Side-chain replacements in a minibinder for acetyltransferase YpeA

The target is the bacterial acetyltransferase YpeA.

Target sequence: MSKVSTTDGVQASEPAVIDEIRDADVEHVVALWETCGLARPWNDPHRDVDDARRNPTSTVLVAREQDAVVGTVLAGYEGHRGWLYYVAVAPDRQGTGLGRRLVAAAEDWLRGAGAHKVRLMVRTTNTGVLGFYASLGYADAECTVLGRDLSR

Starting binder sequence: METLRERLQRENPIEYAALRKELNRILFRALTHGDYDAIRRLFREATPLEAEIAVDTVENMSPSNARVGLAIYREVAAQ

Modelled complex:
Amino acid sequence: MSKVSTTDGVQASEPAVIDEIRDADVEHVVALWETCGLARPWNDPHRDVDDARRNPTSTVLVAREQDAVVGTVLAGYEGHRGWLYYVAVAPDRQGTGLGRRLVAAAEDWLRGAGAHKVRLMVRTTNTGVLGFYASLGYADAECTVLGRDLSR
Amino acid sequence: METLRERLQRENPIEYAALRKELNRILFRALTHGDYDAIRRLFREATPLEAEIAVDTVENMSPSNARVGLAIYREVAAQ
């Protein structure tokens, strides 16, 4: 589940640089996910980063201001669709347009990986971000997400 | 007629995915940072297979990135 600002800022004034995650970023990325409420008790965020980096068709993009990680998006392409996870913007950078820049960068990365479509999931309790994604051209897929734990 | 890229993708999809990821990484970073010399270097040093994959990668990107990347490819090819 992602946490993104519902107010778009002006694109031209962003000082952050968006690039793929580096080893030095990993602890800062995990800390940001915890701050944004994206870390779940049953998921290991370090493993999620490692898996995304290892998989040939996925990545973690980070937005950096100097040495500070101020945003992330995890993008993955499973051969059918692109998916976005961990769309995070530091609380003090929300409403600045950074979320829009992160999603655009992930979409372009996914295009380069060969994806033609992209999806994401929004928790039913987080309706505040739906307007943001709609402004980026995302629409309700009119699907219920069902899951099963294969570890048992 | 099947291209070099299409043959690799069909015959060895794991190797294709890894090579495409590496080329995508180089192109994405260079285009995002405006490091056009990195793109020139990539195309100058690319094997024919790598160039085919890199061109396909750039063509899939946003219109502005595709335009820049293809212009550099044509610039290098003309040398």

All structures and effects on binding described here are computed estimates, untested by experiment.

Would R29H leave the binder holding the target any differently from the starting design?

Prediction: No, essentially no differently. Binder R29, in helix 2, forms a salt bridge with target D19 but sits near the target's positive R22. Histidine hydrogen bonds to D19 instead, perhaps giving up attraction and repulsion in similar measure. The starting design remains the template, the best design so far, on which each trial builds.

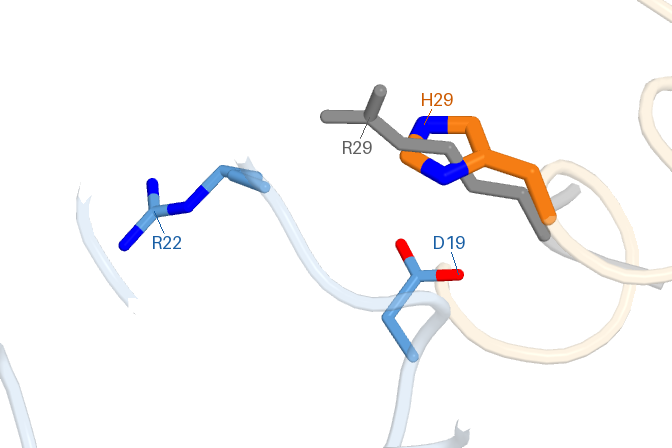
R29H beside target D19 and R22, with the old side chain gray, the new one orange and target residues blue. Here and below, any dashes link polar atoms that lie close in one sampled model; the text follows the consensus of the predictions, so the two can differ.

Does N60Y/N65I improve, impair or maintain binding?

Prediction: It likely impairs it. Binder N60, in helix 4, hydrogen bonds to the backbone of target R111, and N65, in helix 5, to target D108. Isoleucine's side chain cannot make such a bond, but the variant has no reliable placement on the target, so neither replacement can be singled out.

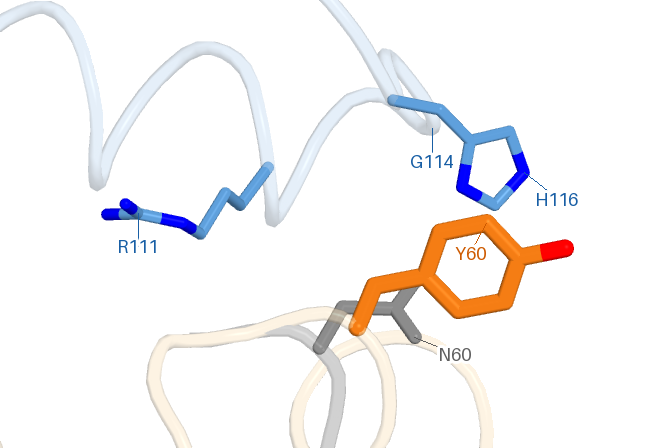
N60Y with target R111, G114 and H116.

Is F28G/N60R likely to hurt the interaction?

Prediction: No, it probably stays the same. Glycine gives up binder F28's packing against target L61, A105 and W109, while arginine touches target R111 without the backbone bond. Binder S62 also loses a hydrogen bond to target D108. New contacts may compensate: binder R25 pairs with target D19, and binder H33 engages target I18. The template stays.

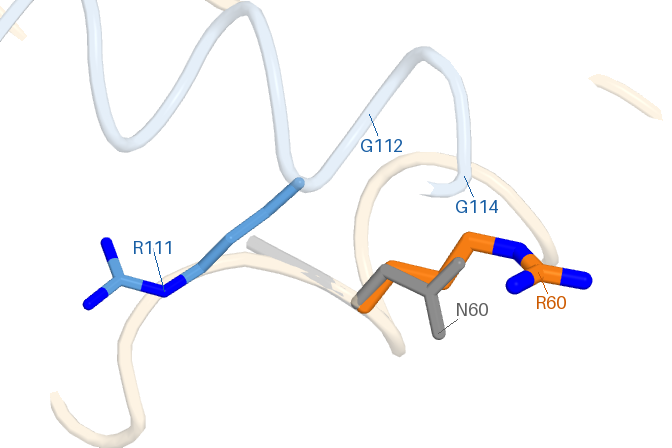
N60R with target R111, G112 and G114.

What happens to binding when the binder carries K21M/F28E?

Prediction: It probably deteriorates sharply. Binder K21, in helix 2, donates hydrogen bonds to the target backbone at R53, N55 and S58, which methionine cannot do. Glutamate would bring a charge to the hydrophobic patch that binder F28 covers. Either could be costly, but the variant's modeled position is too uncertain to tell.

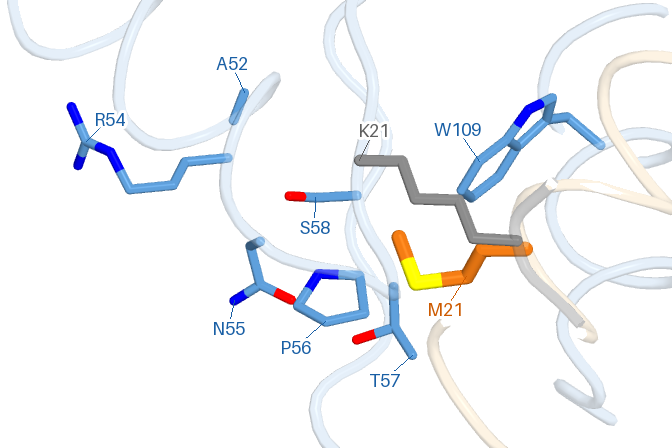
K21M, laid onto the template's pose, with target A52, R54, N55, P56, T57, S58 and W109.

Does the binder bind the target better with H33N/M61Y?

Prediction: Yes, far better. Where binder H33 only grazes the target, asparagine rests against V17 and hydrogen bonds to the I18 backbone, and neighboring binder T32 gains contact with I18. In a binder loop, tyrosine keeps methionine's contact with target D108 and extends to G112. Both replacements may contribute, and both enter the template.

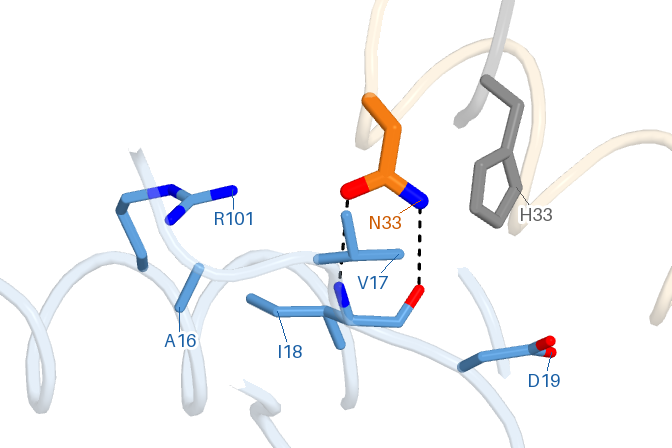
H33N with target A16, V17, I18, D19 and R101.

Would T57I make the binder bind any differently from this new template?

Prediction: Yes, more strongly. Binder T57, in helix 4, lies against target G112, whereas isoleucine hardly reaches it, so the contacts do not explain the gain. Isoleucine may simply suit the helix better. T57I is carried forward.

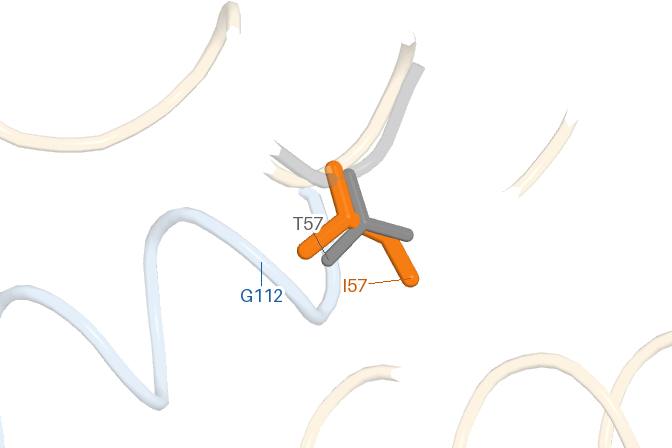
T57I with target G112.

What is your estimate for Y61M: improved, impaired or maintained binding?

Prediction: Likely impaired. Back at binder position 61, methionine still meets target D108 but misses G112, and binder R29 again lies near target R22. This reversal isolates a benefit of tyrosine, plausibly because its flat ring covers the backbone that glycine leaves exposed. Y61 stays.

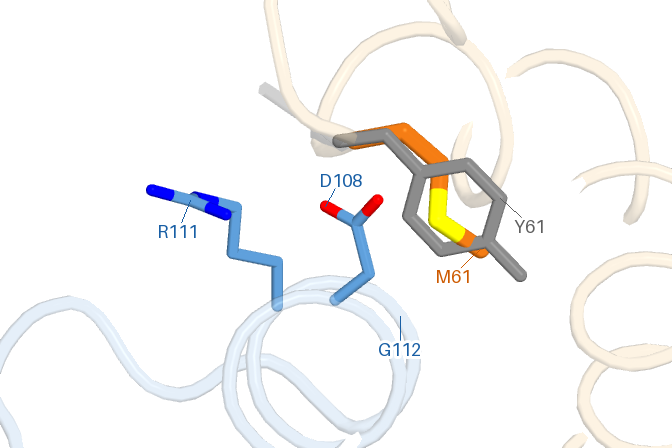
Y61M with target D108, R111 and G112.

Could you say whether R25E is likely to hurt the interaction?

Prediction: Yes, it likely hurts a great deal. Binder R25, in helix 2, rests against target E20. Glutamate keeps that contact but sets one negative charge beside another, so repulsion is the probable cause.

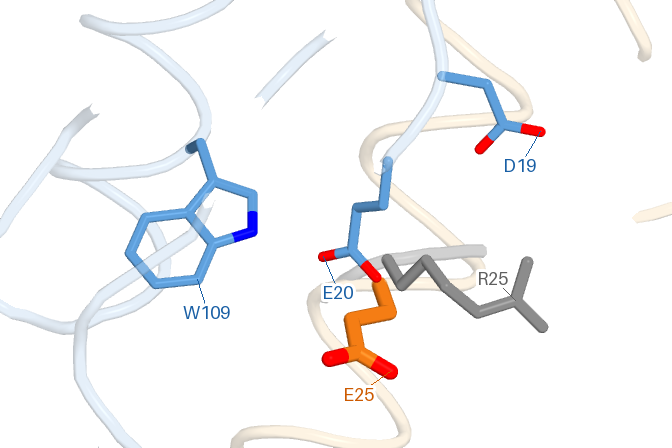
R25E with target D19, E20 and W109.

What happens to binding with N60Y alone?

Prediction: It probably deteriorates. Tyrosine still leans on target R111 but lacks asparagine's backbone bond. Binder K21 also loses its bonds to target R53 and S58, and binder Y61 leaves target G112, suggesting that the bulky ring shifts how the binder sits.

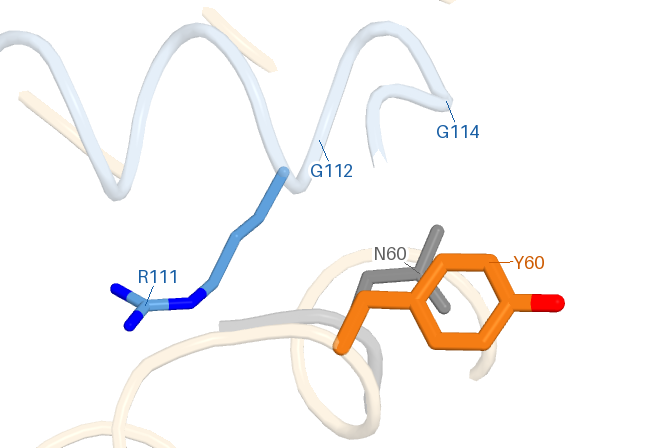
N60Y with target R111, G112 and G114.

Is binding better with K21H?

Prediction: No, far worse. Lysine bonds to the backbone of target R53, N55 and S58 while lying against P56 and W109. Histidine exchanges all this for a hydrogen bond to the P56 backbone. The site appears to need lysine's reach and its charged tip, which can serve several carbonyls together.

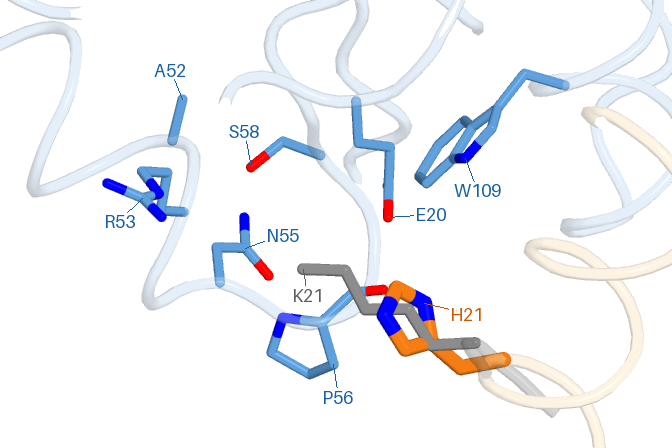
K21H with target E20, A52, R53, N55, P56, S58 and W109.

Would K21T/N24T change how strongly the binder holds the target?

Prediction: Yes, it holds much more weakly. Neither threonine keeps a stable contact. The lysine's network disappears, as do binder N24's bond to the target W109 backbone and its packing against G112. Binder R20 and Y61 also let go of G112. A new salt bridge from binder R25 to target E20 apparently cannot compensate.

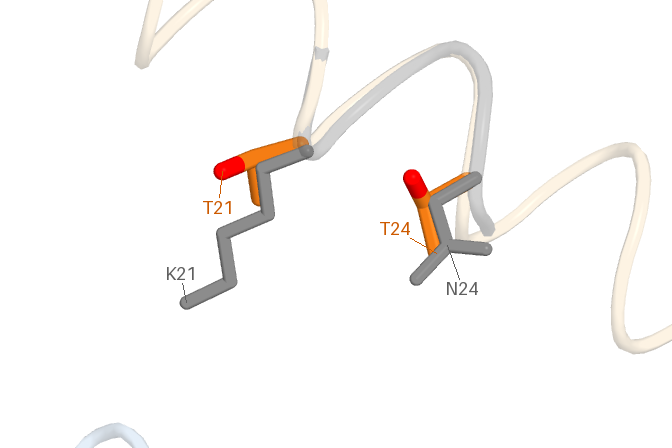
K21T/N24T, with the template laid onto the variant's pose.

Should we expect R29V/N60S to improve, impair or maintain binding?

Prediction: It likely impairs it. Valine touches target D19 but cannot form a salt bridge, while serine preserves asparagine's contacts with target R111. Binder K21 loses its bond to target R53, and binder Y61 its contact with G112. The missing charge pair is a reasonable suspect, though this trial cannot separate the replacements.

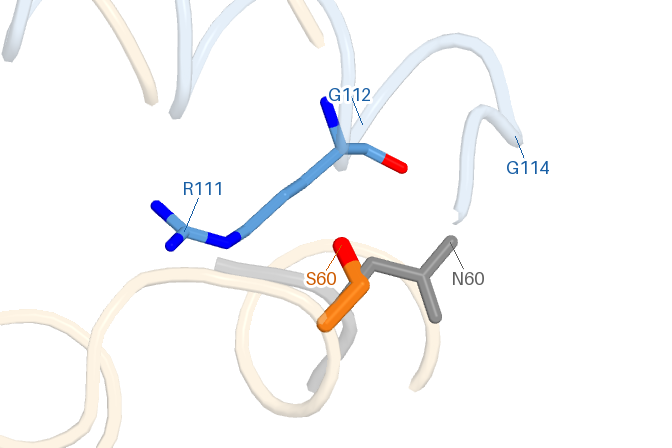
N60S with target R111, G112 and G114.

Is N33M likely to harm the interaction?

Prediction: Yes, it likely does. Methionine lies against target V17 and D19, but the hydrogen bond to the I18 backbone is gone, along with binder T32's packing there. Asparagine's amide may hold this end of helix 2 in a way that nonpolar contact cannot.

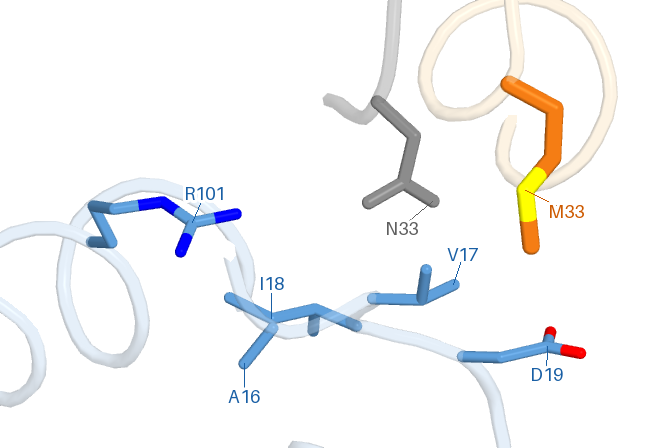
N33M with target A16, V17, I18, D19 and R101.

What becomes of binding with R20V/N24Y?

Prediction: It probably deteriorates severely. Valine drops binder R20's bond to the target G112 backbone. Tyrosine bonds to the backbone of target D108 as well as W109, yet binder K21 loses its hold on target R53, N55 and P56. A local gain may come at the expense of a more valuable neighbor.

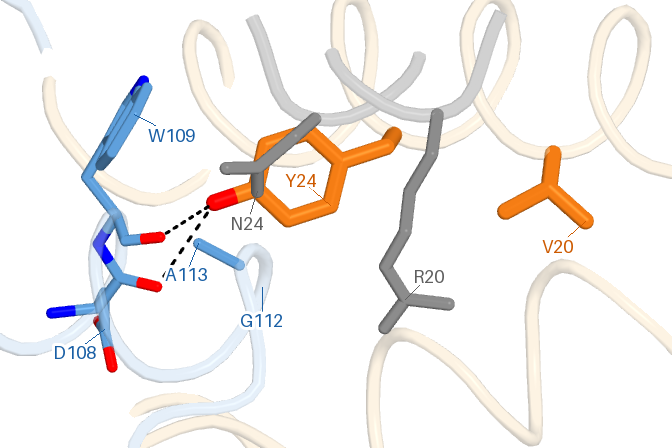
R20V/N24Y with target D108, W109, G112 and A113.

Does the binder bind better with F28L?

Prediction: Yes, better. In the template, binder F28 contacts target I18, D19, L61, A105 and W109. Leucine keeps L61, A105 and W109, gives up I18 and D19, and adds D108. The smaller hydrophobic side chain may fit this patch more comfortably. F28L joins the template.

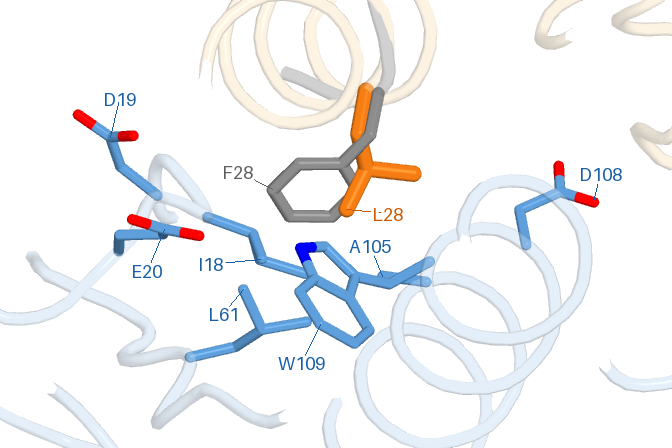
F28L with target I18, D19, E20, L61, A105, D108 and W109.

Would L49I/N60R make any difference to binding?

Prediction: No, essentially none. Binder position 49, in helix 4, makes no lasting target contact with either side chain. Arginine at 60 stays against target R111 without the backbone bond, which suggests that this bond is dispensable. The template is unchanged.

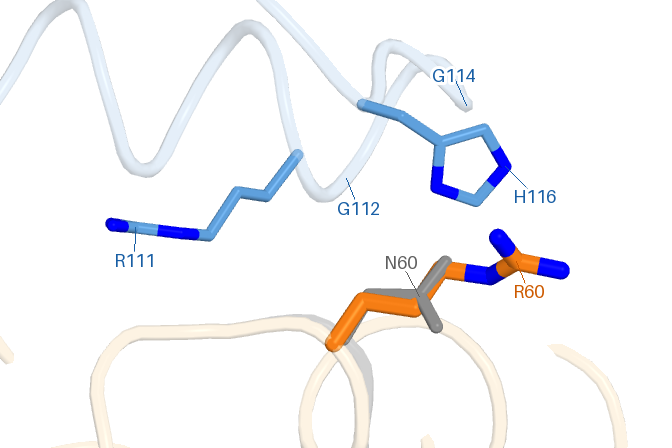
N60R with target R111, G112, G114 and H116.

Does T32V/N60R improve, impair or maintain binding?

Prediction: It likely improves it. Valine swaps threonine's hydroxyl for a methyl group and reaches target A105 as well as I18, while arginine again rests on target R111. Binder N24 gains packing against target W109, and binder R25 a salt bridge with target D19. Since N60R brings no gain in its other pairings, valine is the likelier cause, though it is not tested alone. Both are carried forward.

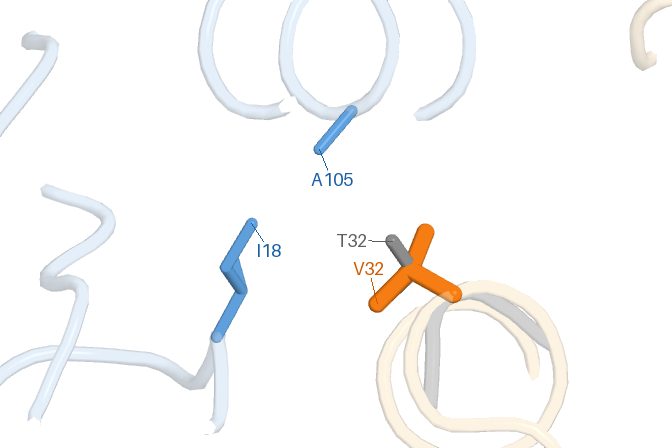
T32V with target I18 and A105.

Would you expect A17R/I57L to hurt the interaction?

Prediction: Yes, probably badly. Binder A17, in helix 2, nestles against target P56, whereas the much larger arginine finds no stable partner. Leucine at 57 does meet target G112, but binder L28 loses target L61 and A105, and binder N24 its packing against W109. Together the replacements seem to loosen helix 2 from the hydrophobic patch.

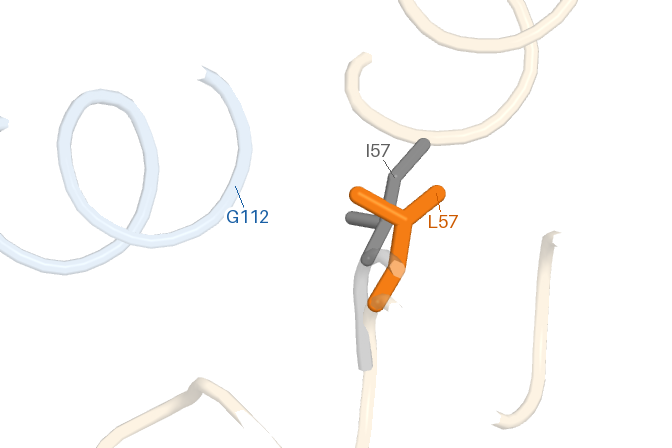
I57L with target G112.

What happens to binding when the binder carries R25N?

Prediction: It probably stays level. Arginine's salt bridge with target D19 and packing against E20 give way to hydrogen bonds with target E20 and W109. A neutral polar side chain seems to serve about as well as a positive one. The template keeps R25.

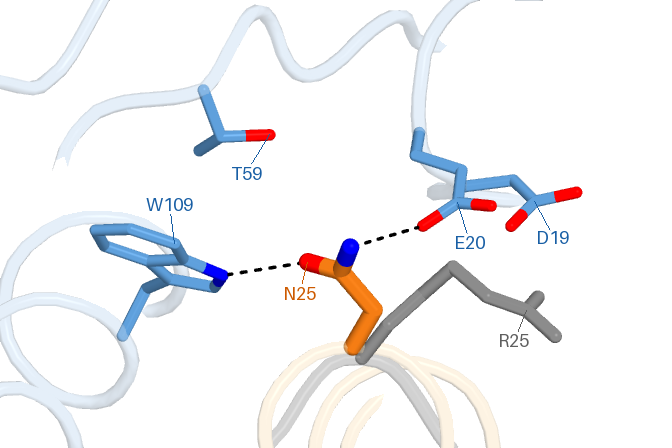
R25N with target D19, E20, T59 and W109.

The best design overall carries F28L/T32V/H33N/T57I/N60R/M61Y. Its interface is modeled with confidence, and it is predicted to bind far better than the starting design.

Final binder sequence: METLRERLQRENPIEYAALRKELNRILLRALVNGDYDAIRRLFREATPLEAEIAVDIVERYSPSNARVGLAIYREVAAQ

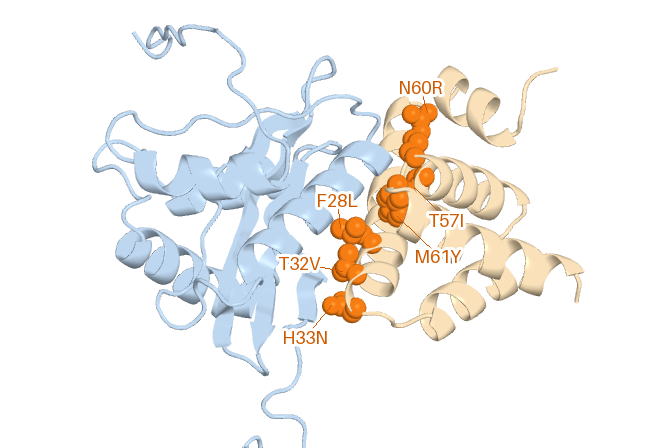
The final complex, with the target pale blue, the binder pale orange and side chains that differ from the start as orange spheres.

What, then, does this target want from a binder? The predictions favor an interface carried mainly by helix 2, with polar side chains that bond to the target backbone: lysine at 21 for target R53, N55 and S58, and asparagine at 33 for target I18. Binder R20 and N24 make similar bonds, though they are replaced only in pairs. Modest hydrophobic side chains, leucine at 28 and probably valine at 32, suit the target patch of I18, L61, A105 and W109. Facing the target's acidic D19 and E20, binder position 25 accepts arginine or asparagine, and 29 arginine or histidine.

Beyond that helix, the predictions favor isoleucine at binder position 57 and tyrosine at 61, the latter covering target D108 and G112 while binder S62 and N65 hydrogen bond to D108. Position 60 takes asparagine or arginine. They argue against a negative charge at 25, tyrosine at 60, methionine at 33, the pair A17R/I57L, and replacements that remove or disturb the backbone bonds of binder K21.